A binder for this site has to cover exposed leucines while accommodating the charged side chains around them, mostly arginine, lysine and glutamate. Burying the leucines is favorable, but burying a charge without a partner is costly. This largely helical surface belongs to a PIN domain-containing protein from Burkholderiaceae, and the binder is a nanobody.

Target sequence: MKALPTISKPVVLPDASVWFSAYAFGWGYRAFSIPAEVLREQLGAADTTRSQLALAFELGRKRISLSIEKCSSADAGERIALRTLDV

Starting nanobody: QLQLVESGGGLVQPGGSLRLSCEASGFTFSDDEMGWYRQAPGKQRELVAYILSEDRPIYADSVKGRFTISRDNAKNTVYLQMNSLRPEDTAIYYCAKLIRLPSGSWDFYWGKGTPVTVSS

The two are predicted to dock like this:
């Protein structure tokens, strides 16, 4: 039983990618991005509108937390791109 | 294994109300997040409302303030109370659950749907 990272509110970028950050004590603070394609294919977004991407992100918070829990830190604090939520 | 059975759809006049039910059963109760999608004729299926862990609801902007999602865990049932219905709410409403398989992969599971028609 591991505590999952706490995930921030999503920010939908003009290219429809979704940025977020996550924090857990002992794990640290890390930045991520999810392409719109992943939100549509794996989390059920109907299209790439801000509304649908934000809703799919909310639906997928647990899946996203599990996907990022095992990520290594990025060099120089760079944003980690999640090309899939499968582990 | 997992079964989602929707009920409560029908024909209603604009401004009316309906209450949809989705009863869940099966061995995969490790996931307690469930919700509702809808698909209007000629359109893609869209997320309407979802109830997350700790009973936190989320709603599409088009239904906020009119629809309420709730859950009765003793009955493994999720409800969608739809008020102030409009003709554009006409759709087949599907209960949905995103589940984590033992492999670590994720899959969407859907019910058969319950039709809702809002027409004068």
């Amino acid at each position: 039983m591991k505590a999952l990272p706490t995930i921030s509110k999503p920010v939908v970028l003009p290219d429809a990618s979704v940025w977020f950050s996550a924090y857990a004590f002992g794990w640290g603070y890390r930045a991520f991005s999810i392409p719109a394609e992943v939100l549509r294919e794996q989390l059920g977004a109907a299209d790439t509108t801000r509304s649908q991407l934000a809703l799919a992100f909310e639906l997928g918070r647990k899946r996203i937390s599990l996907s990022i829990e095992k990520c290594s830190s990025a060099d120089a604090g760079e944003r980690i791109a999640l090309r899939t939520l499968d582990v | 294994q997992l079964q989602l059975v929707e009920s409560g759809g029908g024909l209603v006049q604009p401004g009316g109300s309906l209450r949809l039910s989705c009863e869940a059963s099966g061995f995969t109760f490790s996931d307690d997040e469930m919700g509702w999608y809808r698909q209007a004729p000629g359109k893609q299926r869209e997320l309407v409302a979802y109830i997350l862990s700790e009973d936190r609801p989320i709603y599409a902007d088009s239904v906020k303030g009119r629809f309420t999602i709730s859950r009765d865990n003793a009955k493994n049932t999720v409800y969608l109370q739809m008020n102030s219905l409009r003709p554009e709410d006409t759709a087949i409403y599907y209960c949905a659950k995103l589940i984590r398989l033992p492999s670590g992969s994720w899959d969407f599971y859907w019910g058969k749907g319950t039709p809702v028609t809002v027409s004068s």

Every structure here, like every gain, loss or lack of change in binding, is a computational estimate rather than a measurement. Residues are numbered sequentially along each chain, not by an antibody scheme. Each design makes substitutions in the incumbent, the best nanobody so far.

## Design 1: Leu52→Tyr

Leu52→Tyr in CDR2 is predicted to diminish binding. The leucine only grazes target Glu58 and Leu59, and with tyrosine the complex cannot be modelled reliably. The larger ring may not fit against the helix. Leu52 stays.

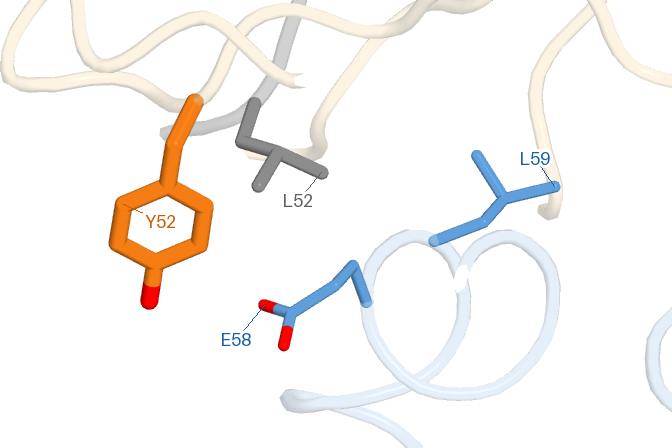
Leu52→Tyr beside target Glu58 and Leu59, with the old side chain gray, the new one orange and target residues blue. Here and below, any dashes link polar atoms that lie close in one sampled model; a bond that most other predictions lack is treated as absent in the text.

## Design 2: Ser105→Arg

Ser105→Arg in CDR3 leaves predicted binding about the same. Serine scarcely reaches target Asp86, whereas arginine lies against it and forms a salt bridge. The pairing may only repay the cost of shedding water, and the substitution is not kept.

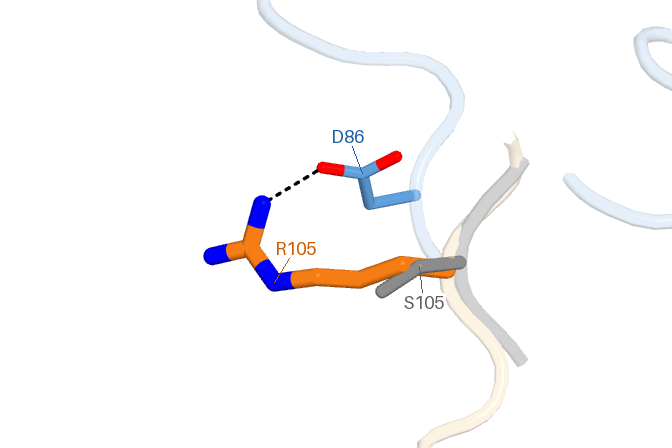
Ser105→Arg beside target Asp86.

## Design 3: Trp106→Tyr

With Trp106→Tyr in CDR3, predicted binding diminishes. Tryptophan rests on target Arg63 and Leu66, while the tyrosine variant has no dependable placement. The smaller ring probably covers less of these side chains, and Trp106 remains.

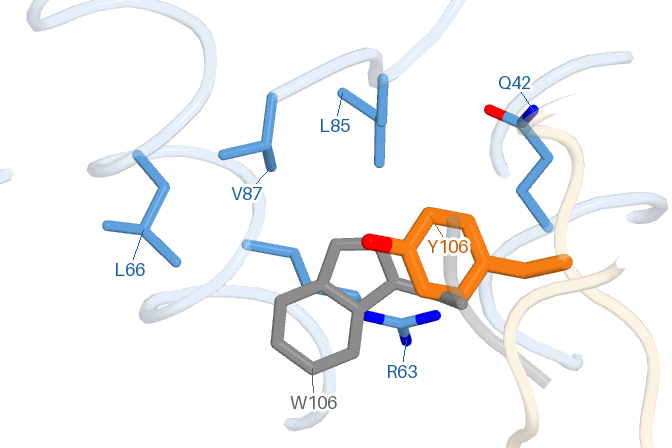
Trp106→Tyr among target Gln42, Arg63, Leu66, Leu85 and Val87.

## Design 4: Arg56→Tyr and Asp107→Thr

Together, Arg56→Tyr in CDR2 and Asp107→Thr in CDR3 are predicted to diminish binding. Arg56 forms a salt bridge with target Glu58, despite lying near target Arg61; Asp107 has no lasting contact. The variant's pose is uncertain. Losing the bridge is a plausible cause, but the substitutions cannot be separated, and both are dropped.

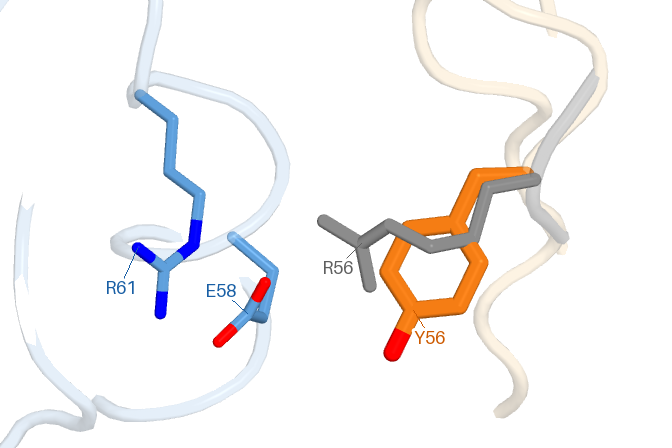
Arg56→Tyr near target Glu58 and Arg61, with the variant overlaid on the earlier pose.

## Design 5: Glu54→Gly and Ser105→Lys

Combining Glu54→Gly in CDR2 with Ser105→Lys is predicted to boost binding, giving a new incumbent. Position 54 makes no consistent contact before or after, while Lys105 settles against target Asp86. Since arginine reaches that aspartate without benefit, the new contact need not explain the gain. Glycine could also help by easing the CDR2 turn.

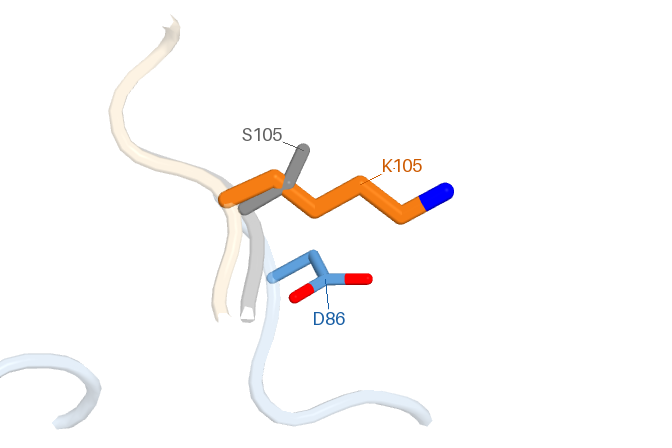
Ser105→Lys beside target Asp86.

## Design 6: Tyr50→Leu and Arg56→His

Predicted binding diminishes sharply with the CDR2 pair Tyr50→Leu and Arg56→His. They remove a ring from target Leu59 and the charged partner of target Glu58, and no credible pose emerges. Histidine, shorter and mostly neutral, is probably a poor stand-in for arginine, though either loss could matter. The incumbent stands.

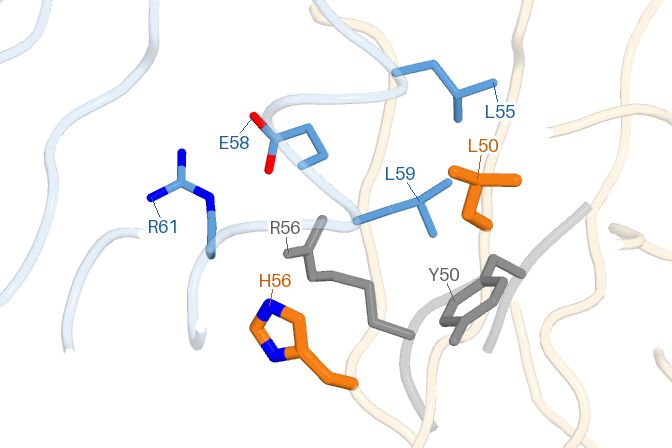
Tyr50→Leu and Arg56→His near target Leu55, Glu58, Leu59 and Arg61.

## Design 7: Tyr50→Phe and Tyr59→Phe

Tyr50→Phe and Tyr59→Phe, both in CDR2, have little predicted effect on binding. Phe50 still covers target Leu59, and binder position 59 still brushes target Leu55, although nearby contacts shift. Both hydroxyls therefore appear dispensable, but the incumbent keeps its tyrosines.

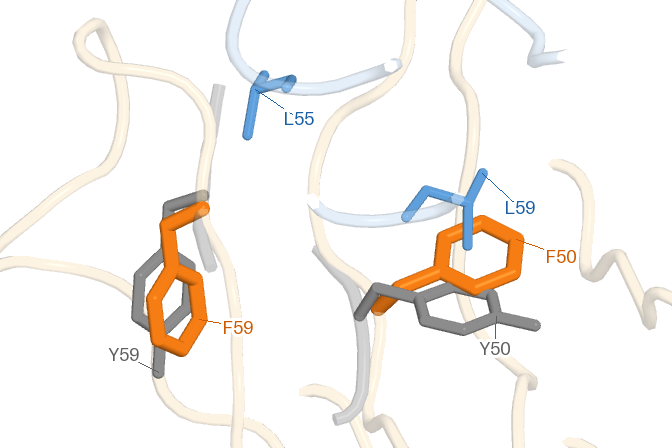
Tyr50→Phe and Tyr59→Phe with target Leu55 and Leu59.

## Design 8: Arg56→His and Tyr59→Phe

Pairing Arg56→His with Tyr59→Phe is predicted to diminish binding, so neither is kept. The complex has no reliable geometry. Because Phe59 is tolerated in design 7, suspicion falls on the loss of arginine's salt bridge to target Glu58.

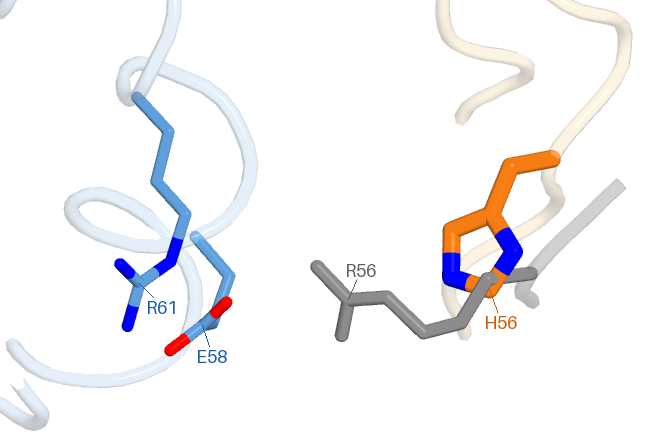
Arg56→His near target Glu58 and Arg61.

## Design 9: Trp106→Asp

Trp106→Asp is predicted to diminish binding greatly and is rejected. The broad ring against target Arg63 and Leu66 is gone, and the nanobody cannot be placed with confidence. Although aspartate might seem suited to a basic neighborhood, this position apparently needs surface coverage more than opposite charge.

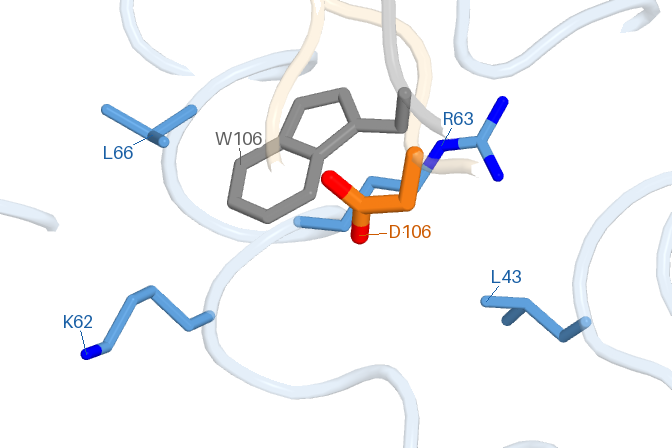
Trp106→Asp overlaid on the earlier pose, near target Leu43, Lys62, Arg63 and Leu66.

## Design 10: Leu98→Tyr

A predicted boost in binding follows Leu98→Tyr in CDR3. Leucine contacts only target Leu59. Tyrosine spans target Leu43, Leu59 and Arg63, and hydrogen-bonds to Arg63 and the target's Gln42 backbone. A ring with a polar tip seems to suit this mixed surface, outweighing contacts lost elsewhere, including that of Lys105 with target Asp86. Tyr98 joins the incumbent.

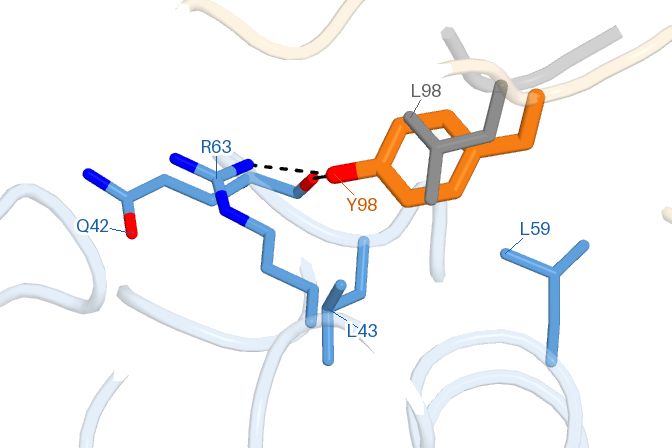
Leu98→Tyr among target Gln42, Leu43, Leu59 and Arg63.

## Design 11: Tyr50→Ala

Tyr50→Ala diminishes predicted binding. Alanine hardly reaches target Leu59, which the ring covers, and Tyr98 loses its hydrogen bond to target Arg63. Trp106 and Phe108 also lose some packing, suggesting that the ring helps seat the wider interface. Tyr50 is retained.

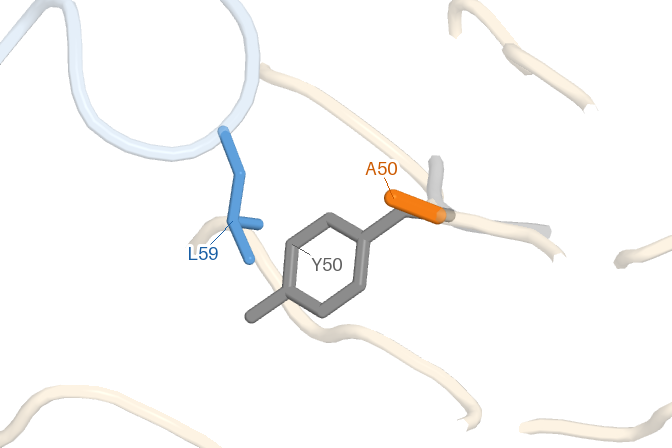
Tyr50→Ala beside target Leu59.

## Design 12: Tyr50→Gln and Phe108→Asn

Tyr50→Gln, together with Phe108→Asn in CDR3, is predicted to diminish binding severely. Both original rings touch target Leu59, and Phe108 also lies on target Leu43 and Gly44. The variant has no trustworthy pose, plausibly because polar amides match this nonpolar patch poorly. Both rings stay.

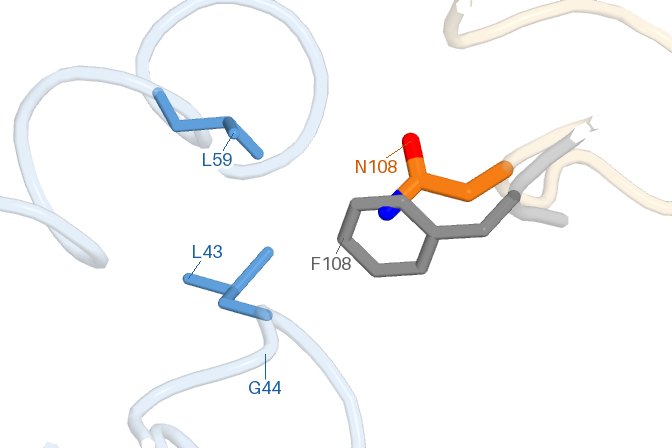
Phe108→Asn overlaid on the earlier pose, near target Leu43, Gly44 and Leu59.

## Design 13: Phe29→Ser

In CDR1, Phe29→Ser is predicted to boost binding and is carried forward. Neither residue has a persistent contact with the target, so contacts do not explain the gain. An indirect effect on loop shape is possible.

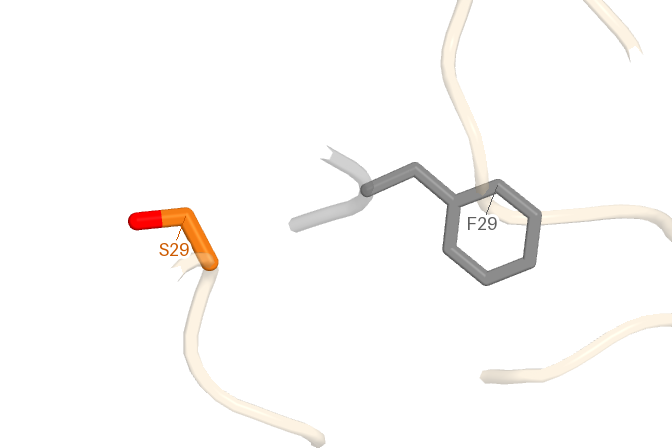
Phe29→Ser, with the old binder overlaid on the new pose and no target residue close enough to draw.

## Design 14: Tyr98→Phe

Binding is predicted to diminish with Tyr98→Phe. The ring still lies on target Leu43 and Leu59, but cannot hydrogen-bond to the target's Gln42 backbone or Arg63. As only the hydroxyl is removed, those bonds probably contribute to the value of Tyr98, which stays.

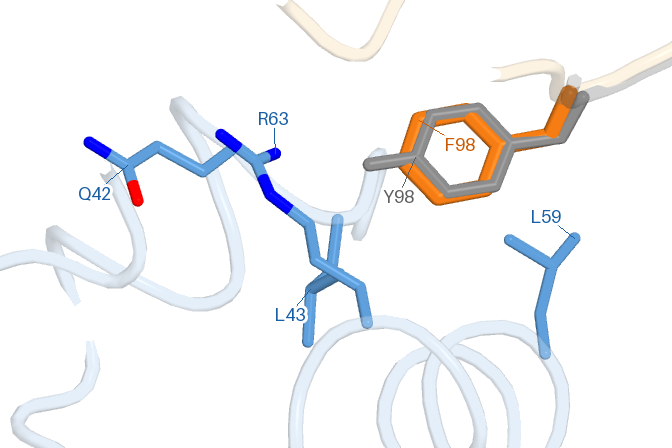
Tyr98→Phe among target Gln42, Leu43, Leu59 and Arg63.

## Design 15: Glu33→Asp

The CDR1 substitution Glu33→Asp is predicted to diminish binding. Glutamate just reaches target Leu59, whereas aspartate makes no stable contact. With charge unchanged, length seems to matter, though so faint a contact is an incomplete explanation. Glu33 remains.

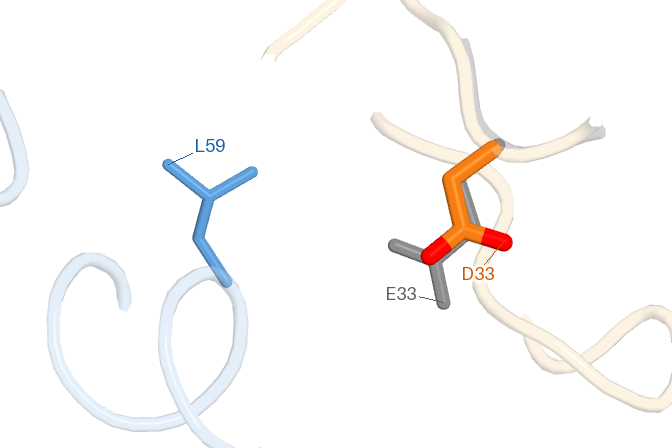
Glu33→Asp near target Leu59.

## Design 16: Gly54→Glu and Tyr98→Leu

Restoring two starting residues, through Gly54→Glu and Tyr98→Leu, diminishes predicted binding. Position 54 still makes no regular contact. Leu98 keeps its hold on target Leu59 but loses target Leu43 and both hydrogen bonds. This fits design 10, although Glu54 may contribute too. The incumbent is unchanged.

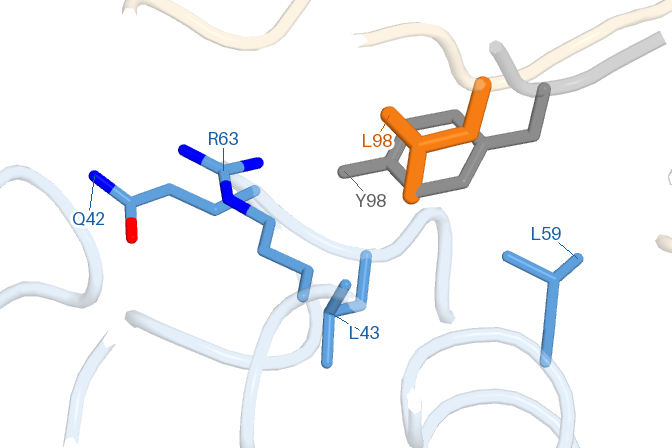
Tyr98→Leu among target Gln42, Leu43, Leu59 and Arg63.

## Design 17: Phe108→Thr

Phe108→Thr is predicted to diminish binding steeply and is discarded. Phenylalanine bridges target Leu43, Gly44 and Leu59, while threonine holds none of them. This lone substitution suggests that the patch needs a large nonpolar side chain.

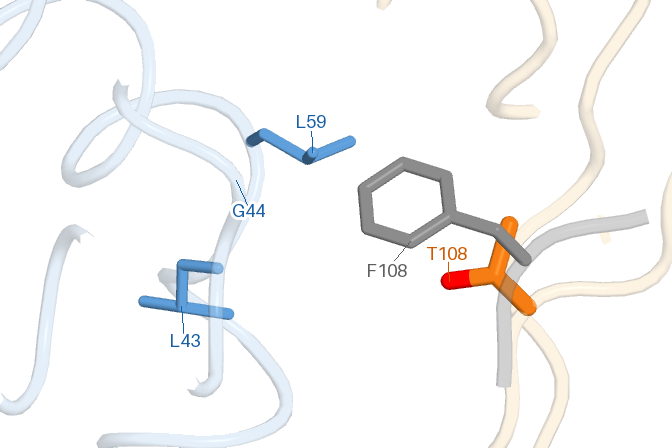
Phe108→Thr near target Leu43, Gly44 and Leu59.

## What the target favors

Design 13 is the best overall, with predicted binding far stronger than the start and a confidently modelled interface. It carries Phe29→Ser, Glu54→Gly, Leu98→Tyr and Ser105→Lys.

Final nanobody: QLQLVESGGGLVQPGGSLRLSCEASGFTSSDDEMGWYRQAPGKQRELVAYILSGDRPIYADSVKGRFTISRDNAKNTVYLQMNSLRPEDTAIYYCAKYIRLPSGKWDFYWGKGTPVTVSS

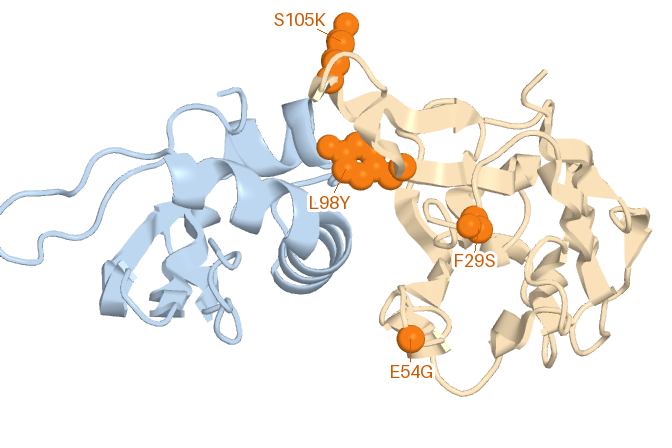
The final complex, with the target pale blue, the binder pale orange and side chains that differ from the start as orange spheres.

The predictions favor an aromatic cluster around target Leu59: tyrosine or phenylalanine at binder position 50, phenylalanine at 108, and tyrosine at 98, whose hydroxyl reaches the target's Gln42 backbone and Arg63. Beside it, they favor Trp106 lying along target Lys62 and Arg63. Arg56 opposite target Glu58 also appears worth keeping, although it is only ever replaced alongside another residue.

At the margins, the models prefer Leu52 to tyrosine, Glu33 to aspartate and Ser29 to phenylalanine, and they support Gly54 and Lys105 as a pair. An extra salt bridge to target Asp86 brings no evident benefit by itself. Above all, the predictions argue against trading the central rings for small or polar nonaromatic side chains, even where a nearby target charge seems to invite one.